Client: The site centres on a leucine in a strand of the target, a DUF4926 domain-containing protein from Rothia.

The target sequence is: MQYSLLEVVQLQQDFPNLSLFRGSTGTIVDTYMDPHEAYEVEFCDDRGVTIALLTLRPEQLRSISNL

The starting nanobody is: QVQLVETGGGLVQPGGSLRLSCTASGFTISNFYMRWVRQAPGKGLEWLSGIRRSSGGATYADSVKGRFTISRDNAKNTLYLQMNSLQPDDTAVYFCAALGRIDPDNPEDQKLKDYWGQGTQVTVSS

Predicted structure:
Amino acid sequence: MQYSLLEVVQLQQDFPNLSLFRGSTGTIVDTYMDPHEAYEVEFCDDRGVTIALLTLRPEQLRSISNL
Amino acid sequence: QVQLVETGGGLVQPGGSLRLSCTASGFTISNFYMRWVRQAPGKGLEWLSGIRRSSGGATYADSVKGRFTISRDNAKNTLYLQMNSLQPDDTAVYFCAALGRIDPDNPEDQKLKDYWGQGTQVTVSS
Repeated sequence: MQYSLLEVVQLQQDFPNLSLFRGSTGTIVDTYMDPHEAYEVEFCDDRGVTIALLTLRPEQLRSISNL
Repeated sequence: QVQLVETGGGLVQPGGSLRLSCTASGFTISNFYMRWVRQAPGKGLEWLSGIRRSSGGATYADSVKGRFTISRDNAKNTLYLQMNSLQPDDTAVYFCAALGRIDPDNPEDQKLKDYWGQGTQVTVSS
């Protein structure tokens, strides 16, 4: 698995309909390997209020630790 | 109509225990990311615990790990939080929350489904 549960990651693409953009940070809340590697990522605002929970592929994310 | 109802809050002495319950109606909790969040007086929201949709495995914030246990009973459509070794710092309003997935590639399901209960007060005091 490229990303771990509770890891904070960044989006690598925009989702304008959801008001989420490249660089938006989210937290890994679930992981899948089958049928392919995927992650459920919770995005929150500055107050901790959830904006969205997306199912994303690893190429749609990047690690914050690479900063 | 979608609803989450928390019960089990109250006044407890330091070192005590409480079990919170959260019963959902209008949706099936096993299809949602279920979590507990609290808000202490004068503070923002603090995520405490979540239960994985896929396996039902639990995750915890460091502040409650080892003291709190999240669980669910899918047959009763109910989420639980067992809270042990309570301290005054645990005083807060506790919320049950349900978060639905959005598939960004599915144009029919772009609406955020983030359902919250009204909260239940937990007060830890001598």

Consultant: That is target L53, numbering each chain sequentially rather than by an antibody scheme. The binder's CDR3 lies against it, while CDR2 meets the target's acidic D30 and E40. All structures and outcomes here come from comparing computed models, not from measurement.

Client: Binder L99 rests on target E42, T50 and L53. Does the variant with L to F at position 99 bind less or more avidly than the start?

Consultant: Less avidly, by prediction. No reliable pose emerges; the rigid ring may fit poorly there.

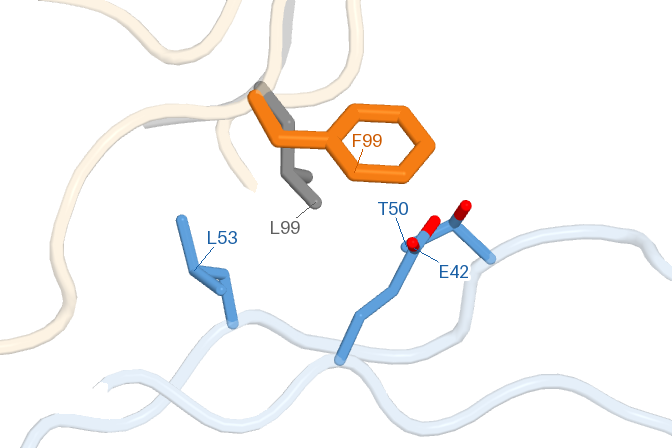
L to F at position 99 is overlaid on the earlier pose, old side chain gray, new orange, and target E42, T50 and L53 blue. Dashes in these pictures mark polar contacts in a single prediction; the description keeps to bonds found in a majority of the models.

Client: Binder S55 has no steady contact. Tell me if S to N at position 55 compromises binding.

Consultant: It doesn't; predicted binding strengthens, making this the current lead. N55 has no steady contact either, and although binder L112 now meets target T50, the cause is unclear.

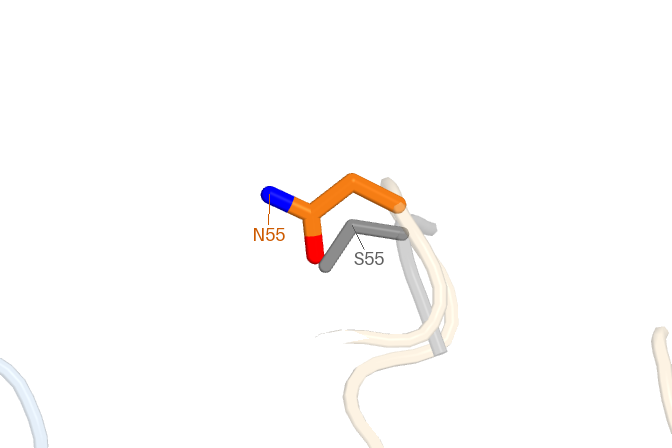
S to N at position 55 appears with no target residue close enough to draw.

Client: Binder F32 lacks a stable contact, and D114 grazes target T50. Is F to Y at position 32 with D to Y at position 114 worth pursuing?

Consultant: No, it is predicted to bind far worse. With no dependable pose, neither mutation can be singled out.

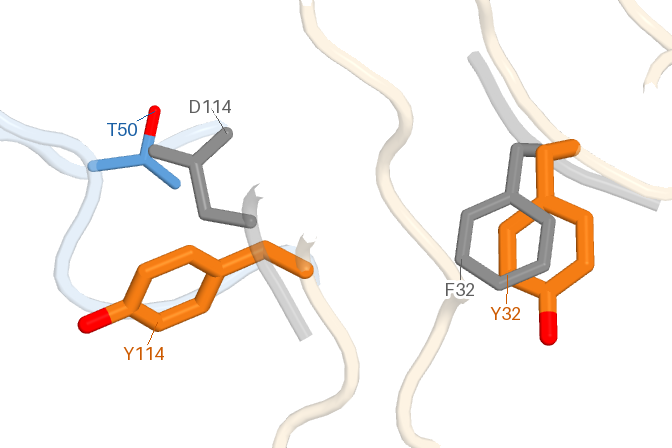
F to Y at position 32 and D to Y at position 114 appear with target T50.

Client: Binder R53 bonds with target D30, Y32 and E40, while R101 leans on target L53. If we make R to Q at position 53 and R to L at position 101, do we lose affinity?

Consultant: Yes, predicted affinity falls sharply. The pose is uncertain, but removing two positive charges beside an acidic patch plausibly hurts.

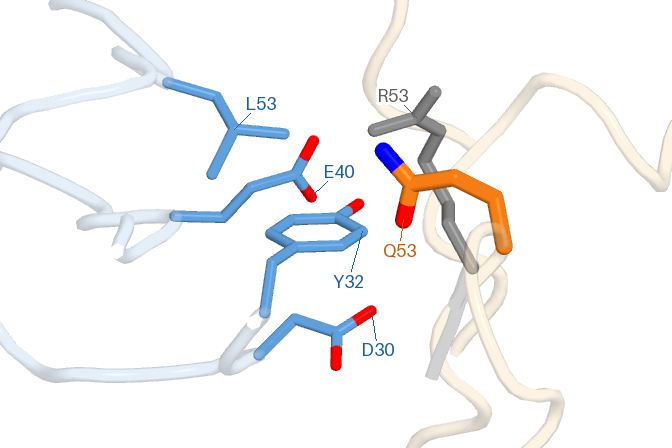
R to Q at position 53 is overlaid on the earlier pose beside target D30, Y32, E40 and L53.

Client: Binder L112 sits against target T50 and I51. With L to P at position 112, is binding less or more avid?

Consultant: Less avid in the model, with no settled pose. Proline may distort the loop.

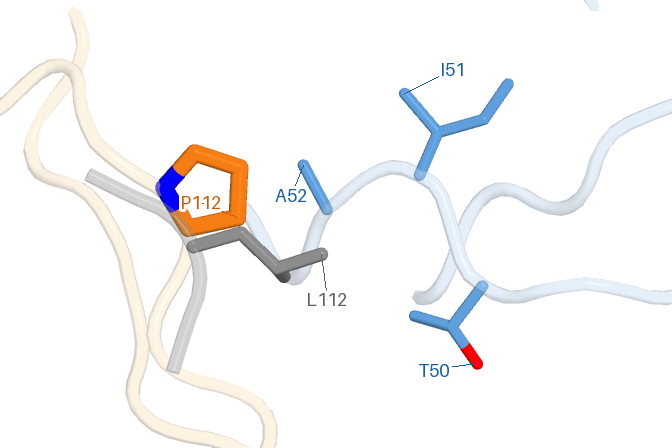
L to P at position 112 appears with target T50, I51 and A52.

Client: Binder R101 contacts target L53. Tell me if R to Y at position 101 compromises binding.

Consultant: Yes, predicted binding is severely compromised. The binder can't be placed reliably; perhaps the ring is too bulky.

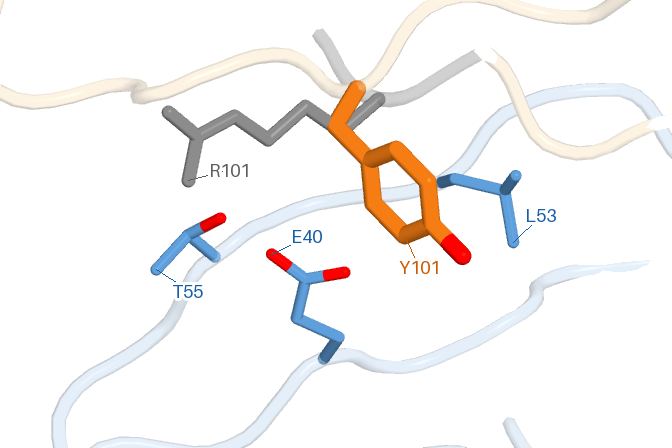
R to Y at position 101 appears with target E40, L53 and T55.

Client: Binder S54 hydrogen-bonds to target D30 and touches Y32; binder L99 covers target E42, T50 and L53. Is S to R at position 54 with L to M at position 99 worth pursuing?

Consultant: No, expected binding is worse. M99 spans target T50 through L53, but R54 only brushes target Y32. Losing the bonds to D30 may outweigh the new packing.

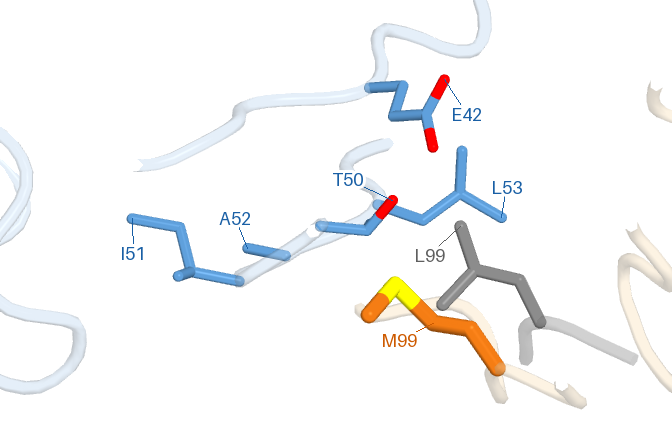
L to M at position 99 appears with target E42 and T50 through L53.

Client: From those same contacts, if we make S to H at position 54 and L to M at position 99, do we lose affinity?

Consultant: Yes, computed affinity falls, and there is no trustworthy pose to explain why.

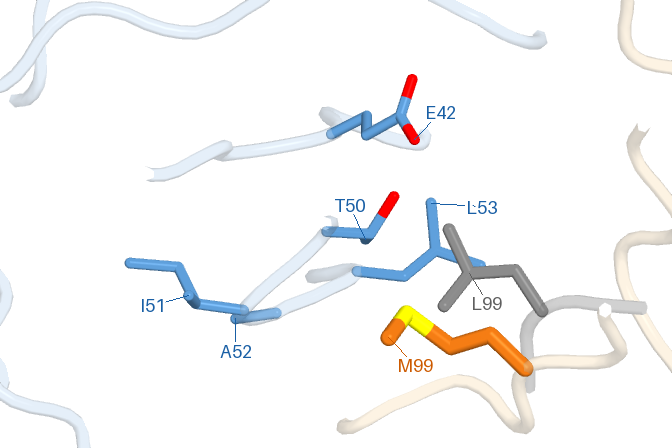
Target E42 and T50 through L53 are drawn with L to M at position 99.

Client: Binder R52 touches target L5 and bonds with D30 and T31; binder R101 rests on target L53. With R to Y at position 52 and R to V at position 101, is binding less or more avid?

Consultant: More avid, by prediction, so this becomes the current lead. The pose shifts: Y52 lies on target V29 and hydrogen-bonds to E42, while V101 nestles against target E40, L53 and L54. Binder N55 reaches the target's V29 backbone, though binder R53 and S54 lose backbone bonds to D30. Better nonpolar packing may explain the gain, which belongs to the pair.

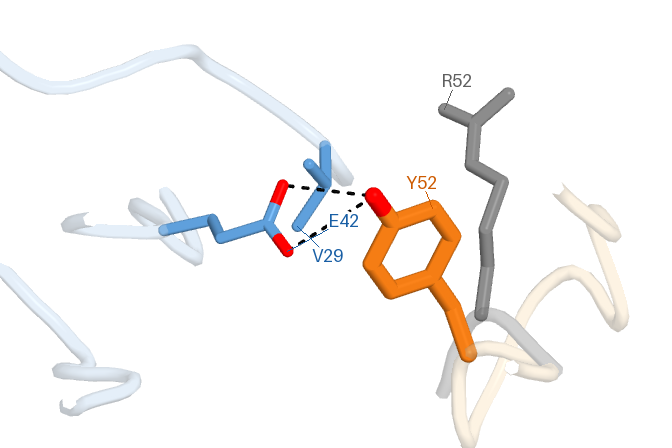
R to Y at position 52 appears with target V29 and E42, the old binder overlaid on the new pose.

Client: Binder S54 now hydrogen-bonds to target D30 and Y32, and L112 skims target I51. Tell me if S to T at position 54 with L to Y at position 112 compromises binding.

Consultant: Yes, heavily, in the model. T54 keeps the D30 bond but loses the Y32 bond, which may contribute; Y112 still only skims I51.

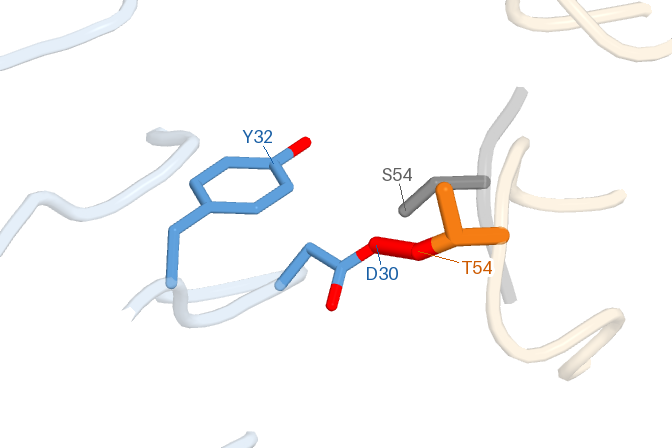
S to T at position 54 appears with target D30 and Y32.

Client: Binder L99 now only brushes target T50 through L53, and G100 grazes L53. Is L to M at position 99 with G to S at position 100 worth pursuing?

Consultant: Yes, it is predicted to bind better and becomes the current lead. M99 settles along that whole stretch, binder Y52 reaches L53, and S100 stays peripheral. Flexible methionine may follow the strand better, though serine could also shape the loop.

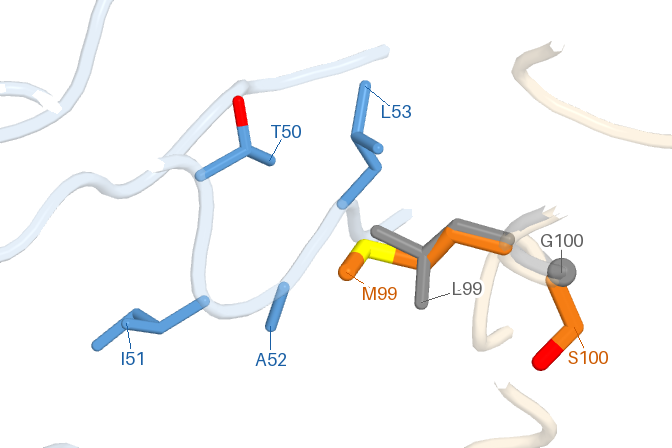
L to M at position 99 and G to S at position 100 appear with target T50 through L53.

Client: Binder R53 forms a salt bridge with target E40 and hydrogen-bonds to T55; binder V101 contacts target E40, L53 and L54. If we make R to Q at position 53 and V to A at position 101, do we lose affinity?

Consultant: Yes, modelled affinity drops steeply. Q53 offers E40 only a hydrogen bond, and A101 misses L54. Lost charge pairing and thinner packing probably both matter.

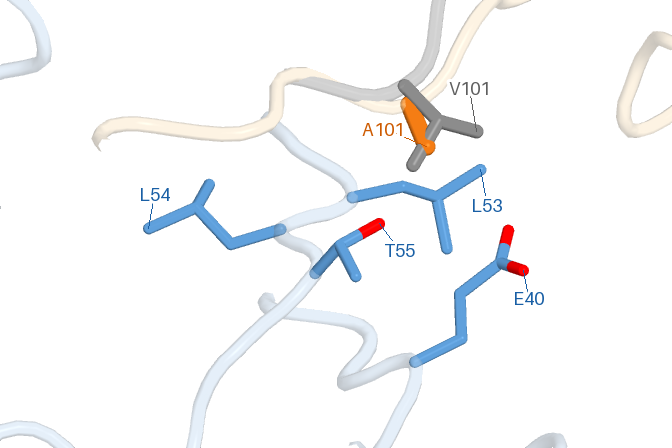
V to A at position 101 appears with target E40, L53, L54 and T55.

Client: Binder S100 grazes target L53, and Q110 has a backbone hydrogen bond with target N17. With S to M at position 100 and Q to H at position 110, is binding less or more avid?

Consultant: Far less avid, as computed. M100 adds no real packing and H110 loses the N17 bond, which may loosen the loop.

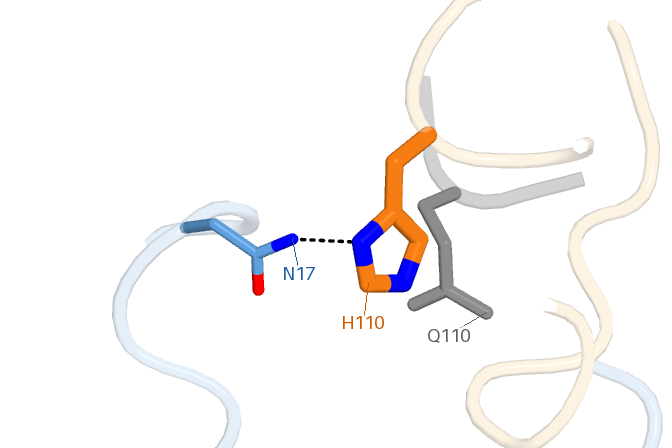
Q to H at position 110 appears with target N17.

Client: Binder Y52 contacts target V29, E42 and L53; binder P104 lies on target F15 and L56. Tell me if Y to K at position 52 with P to G at position 104 compromises binding.

Consultant: Yes, predicted binding suffers greatly. K52 retains only V29, and G104 trades its packing for backbone bonds with target T55 and Q60. These apparently can't replace the two rings.

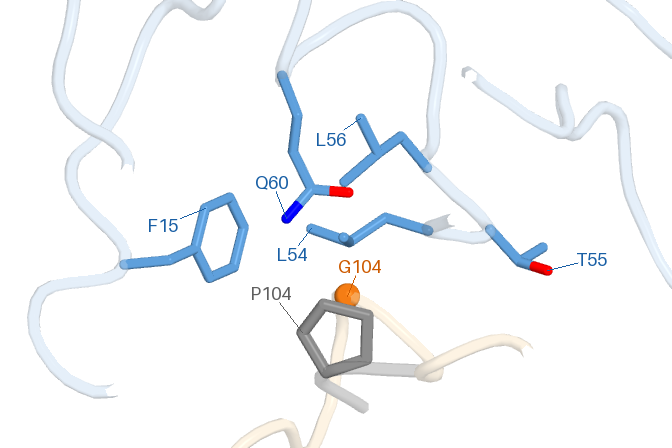
P to G at position 104 appears with target F15, L54, T55, L56 and Q60.

Client: Binder S54 touches and hydrogen-bonds to target Y32, while G57 has no steady partner. Is S to H at position 54 with G to L at position 57 worth pursuing?

Consultant: Yes, predicted binding improves, and this is now the current lead. H54 keeps both Y32 interactions, L57 brushes target L6 and V29, and binder P104 gains target L54. Histidine was in a losing pair earlier, so the shifted pose or the accompanying mutation may matter.

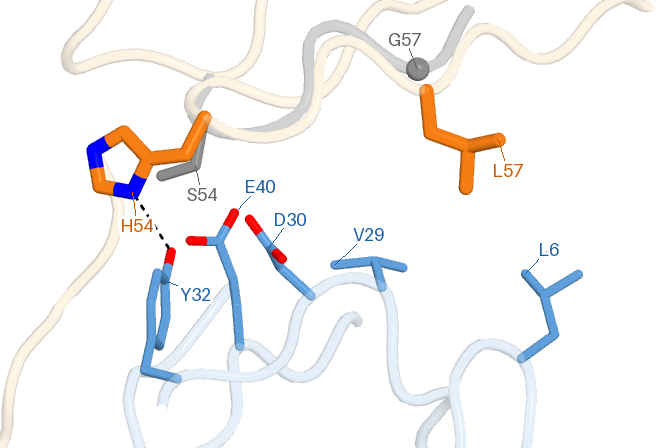
S to H at position 54 and G to L at position 57 appear with target L6, V29, D30, Y32 and E40.

Client: Binder Y33 rests on target L53, and V101 on target E40, L53 and L54. If we make Y to R at position 33 and V to I at position 101, do we lose affinity?

Consultant: Yes, expected affinity falls a long way. R33 gains a salt bridge with target E42 and I101 keeps valine's partners, but binder R53 loses its E40 packing and its bond to target T55. That disturbance may outweigh the new bridge.

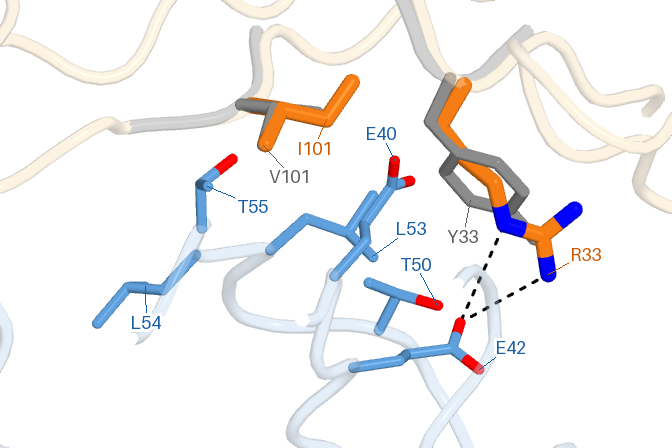
Y to R at position 33 and V to I at position 101 appear with target E40, E42, T50 and L53 through T55.

Client: Binder N55 hydrogen-bonds to the target's V29 backbone and D30, also packing against D30; binder D114 has no steady contact. With N to S at position 55 and D to E at position 114, is binding less or more avid?

Consultant: Less avid, by prediction. S55 keeps the bonds but loses the packing, E114 stays unengaged, and binder H54 loses its bond to target Y32. Serine may be too small here.

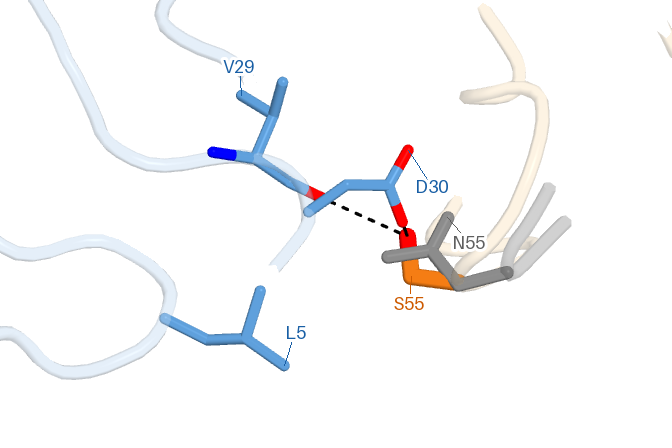
N to S at position 55 appears with target L5, V29 and D30.

Client: Given those same N55 contacts, tell me if N to D at position 55 compromises binding.

Consultant: Yes, modelled binding weakens. The hydrogen bonds there vanish, and D55 puts a negative charge beside target D30, suggesting repulsion.

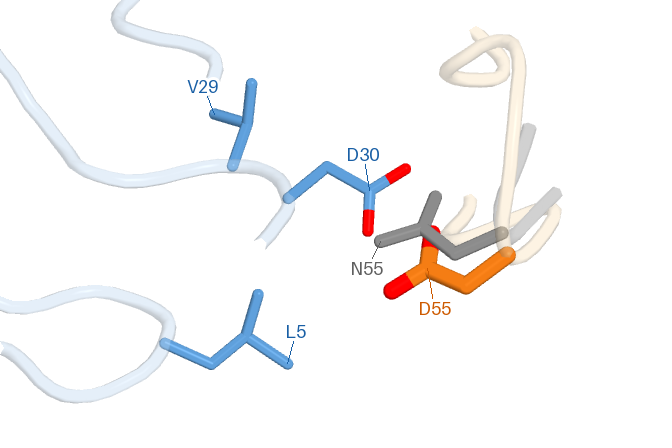
N to D at position 55 appears with target L5, V29 and D30.

Client: Binder R53 holds target E40 and T55; binder I102 touches target L18 and pairs backbones with L53 and T55. Is R to F at position 53 with I to L at position 102 worth pursuing?

Consultant: No, it is predicted to bind much worse. L102 keeps those contacts and adds target L54, whereas F53 merely rests on E40. The lost salt bridge and hydrogen bond are the likelier cause.

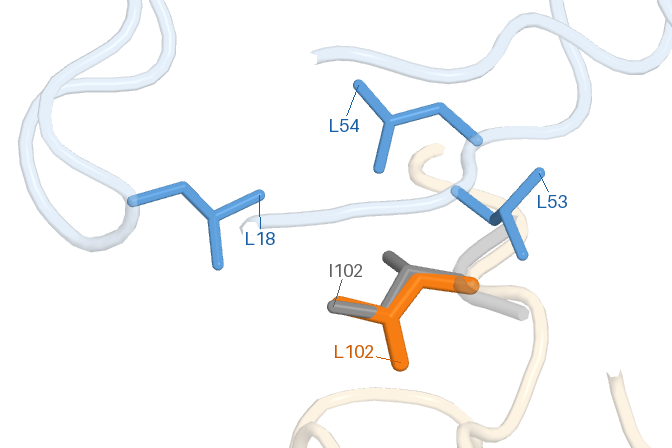
I to L at position 102 appears with target L18, L53 and L54.

Client: Which design is best overall?

Consultant: The current lead, which has a confidently modelled interface and is predicted to bind far better than the start. It carries Y52, H54, N55, L57, M99, S100 and V101.

Its sequence is: QVQLVETGGGLVQPGGSLRLSCTASGFTISNFYMRWVRQAPGKGLEWLSGIYRHNGLATYADSVKGRFTISRDNAKNTLYLQMNSLQPDDTAVYFCAAMSVIDPDNPEDQKLKDYWGQGTQVTVSS

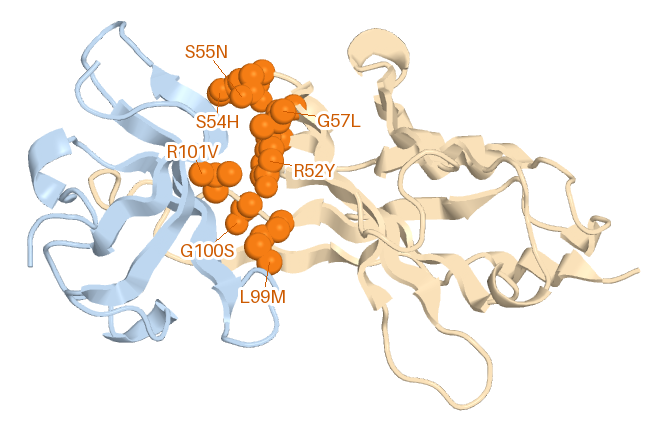
The whole final complex shows the target pale blue, the binder pale orange, and side chains that differ from the start as orange spheres.

Client: What does this target want from a binder?

Consultant: The predictions favor nonpolar cover around target L53, supplied by binder Y33, Y52, flexible M99 and compact V101. Binder I102 pairs its backbone with that strand, and P104 rests on target F15, L54 and L56.

Around that core, they favor matched polar partners: binder R53 for target E40, the Y52 hydroxyl for target E42, neutral N55 for target D30, H54 for target Y32, and D105 for target R57.

They disfavor aromatic rings at binder positions 99 and 101 and proline at 112, at least before the pose shifts, and an acid at 55. Every variant replacing R53 also fares far worse, although each carries a second mutation.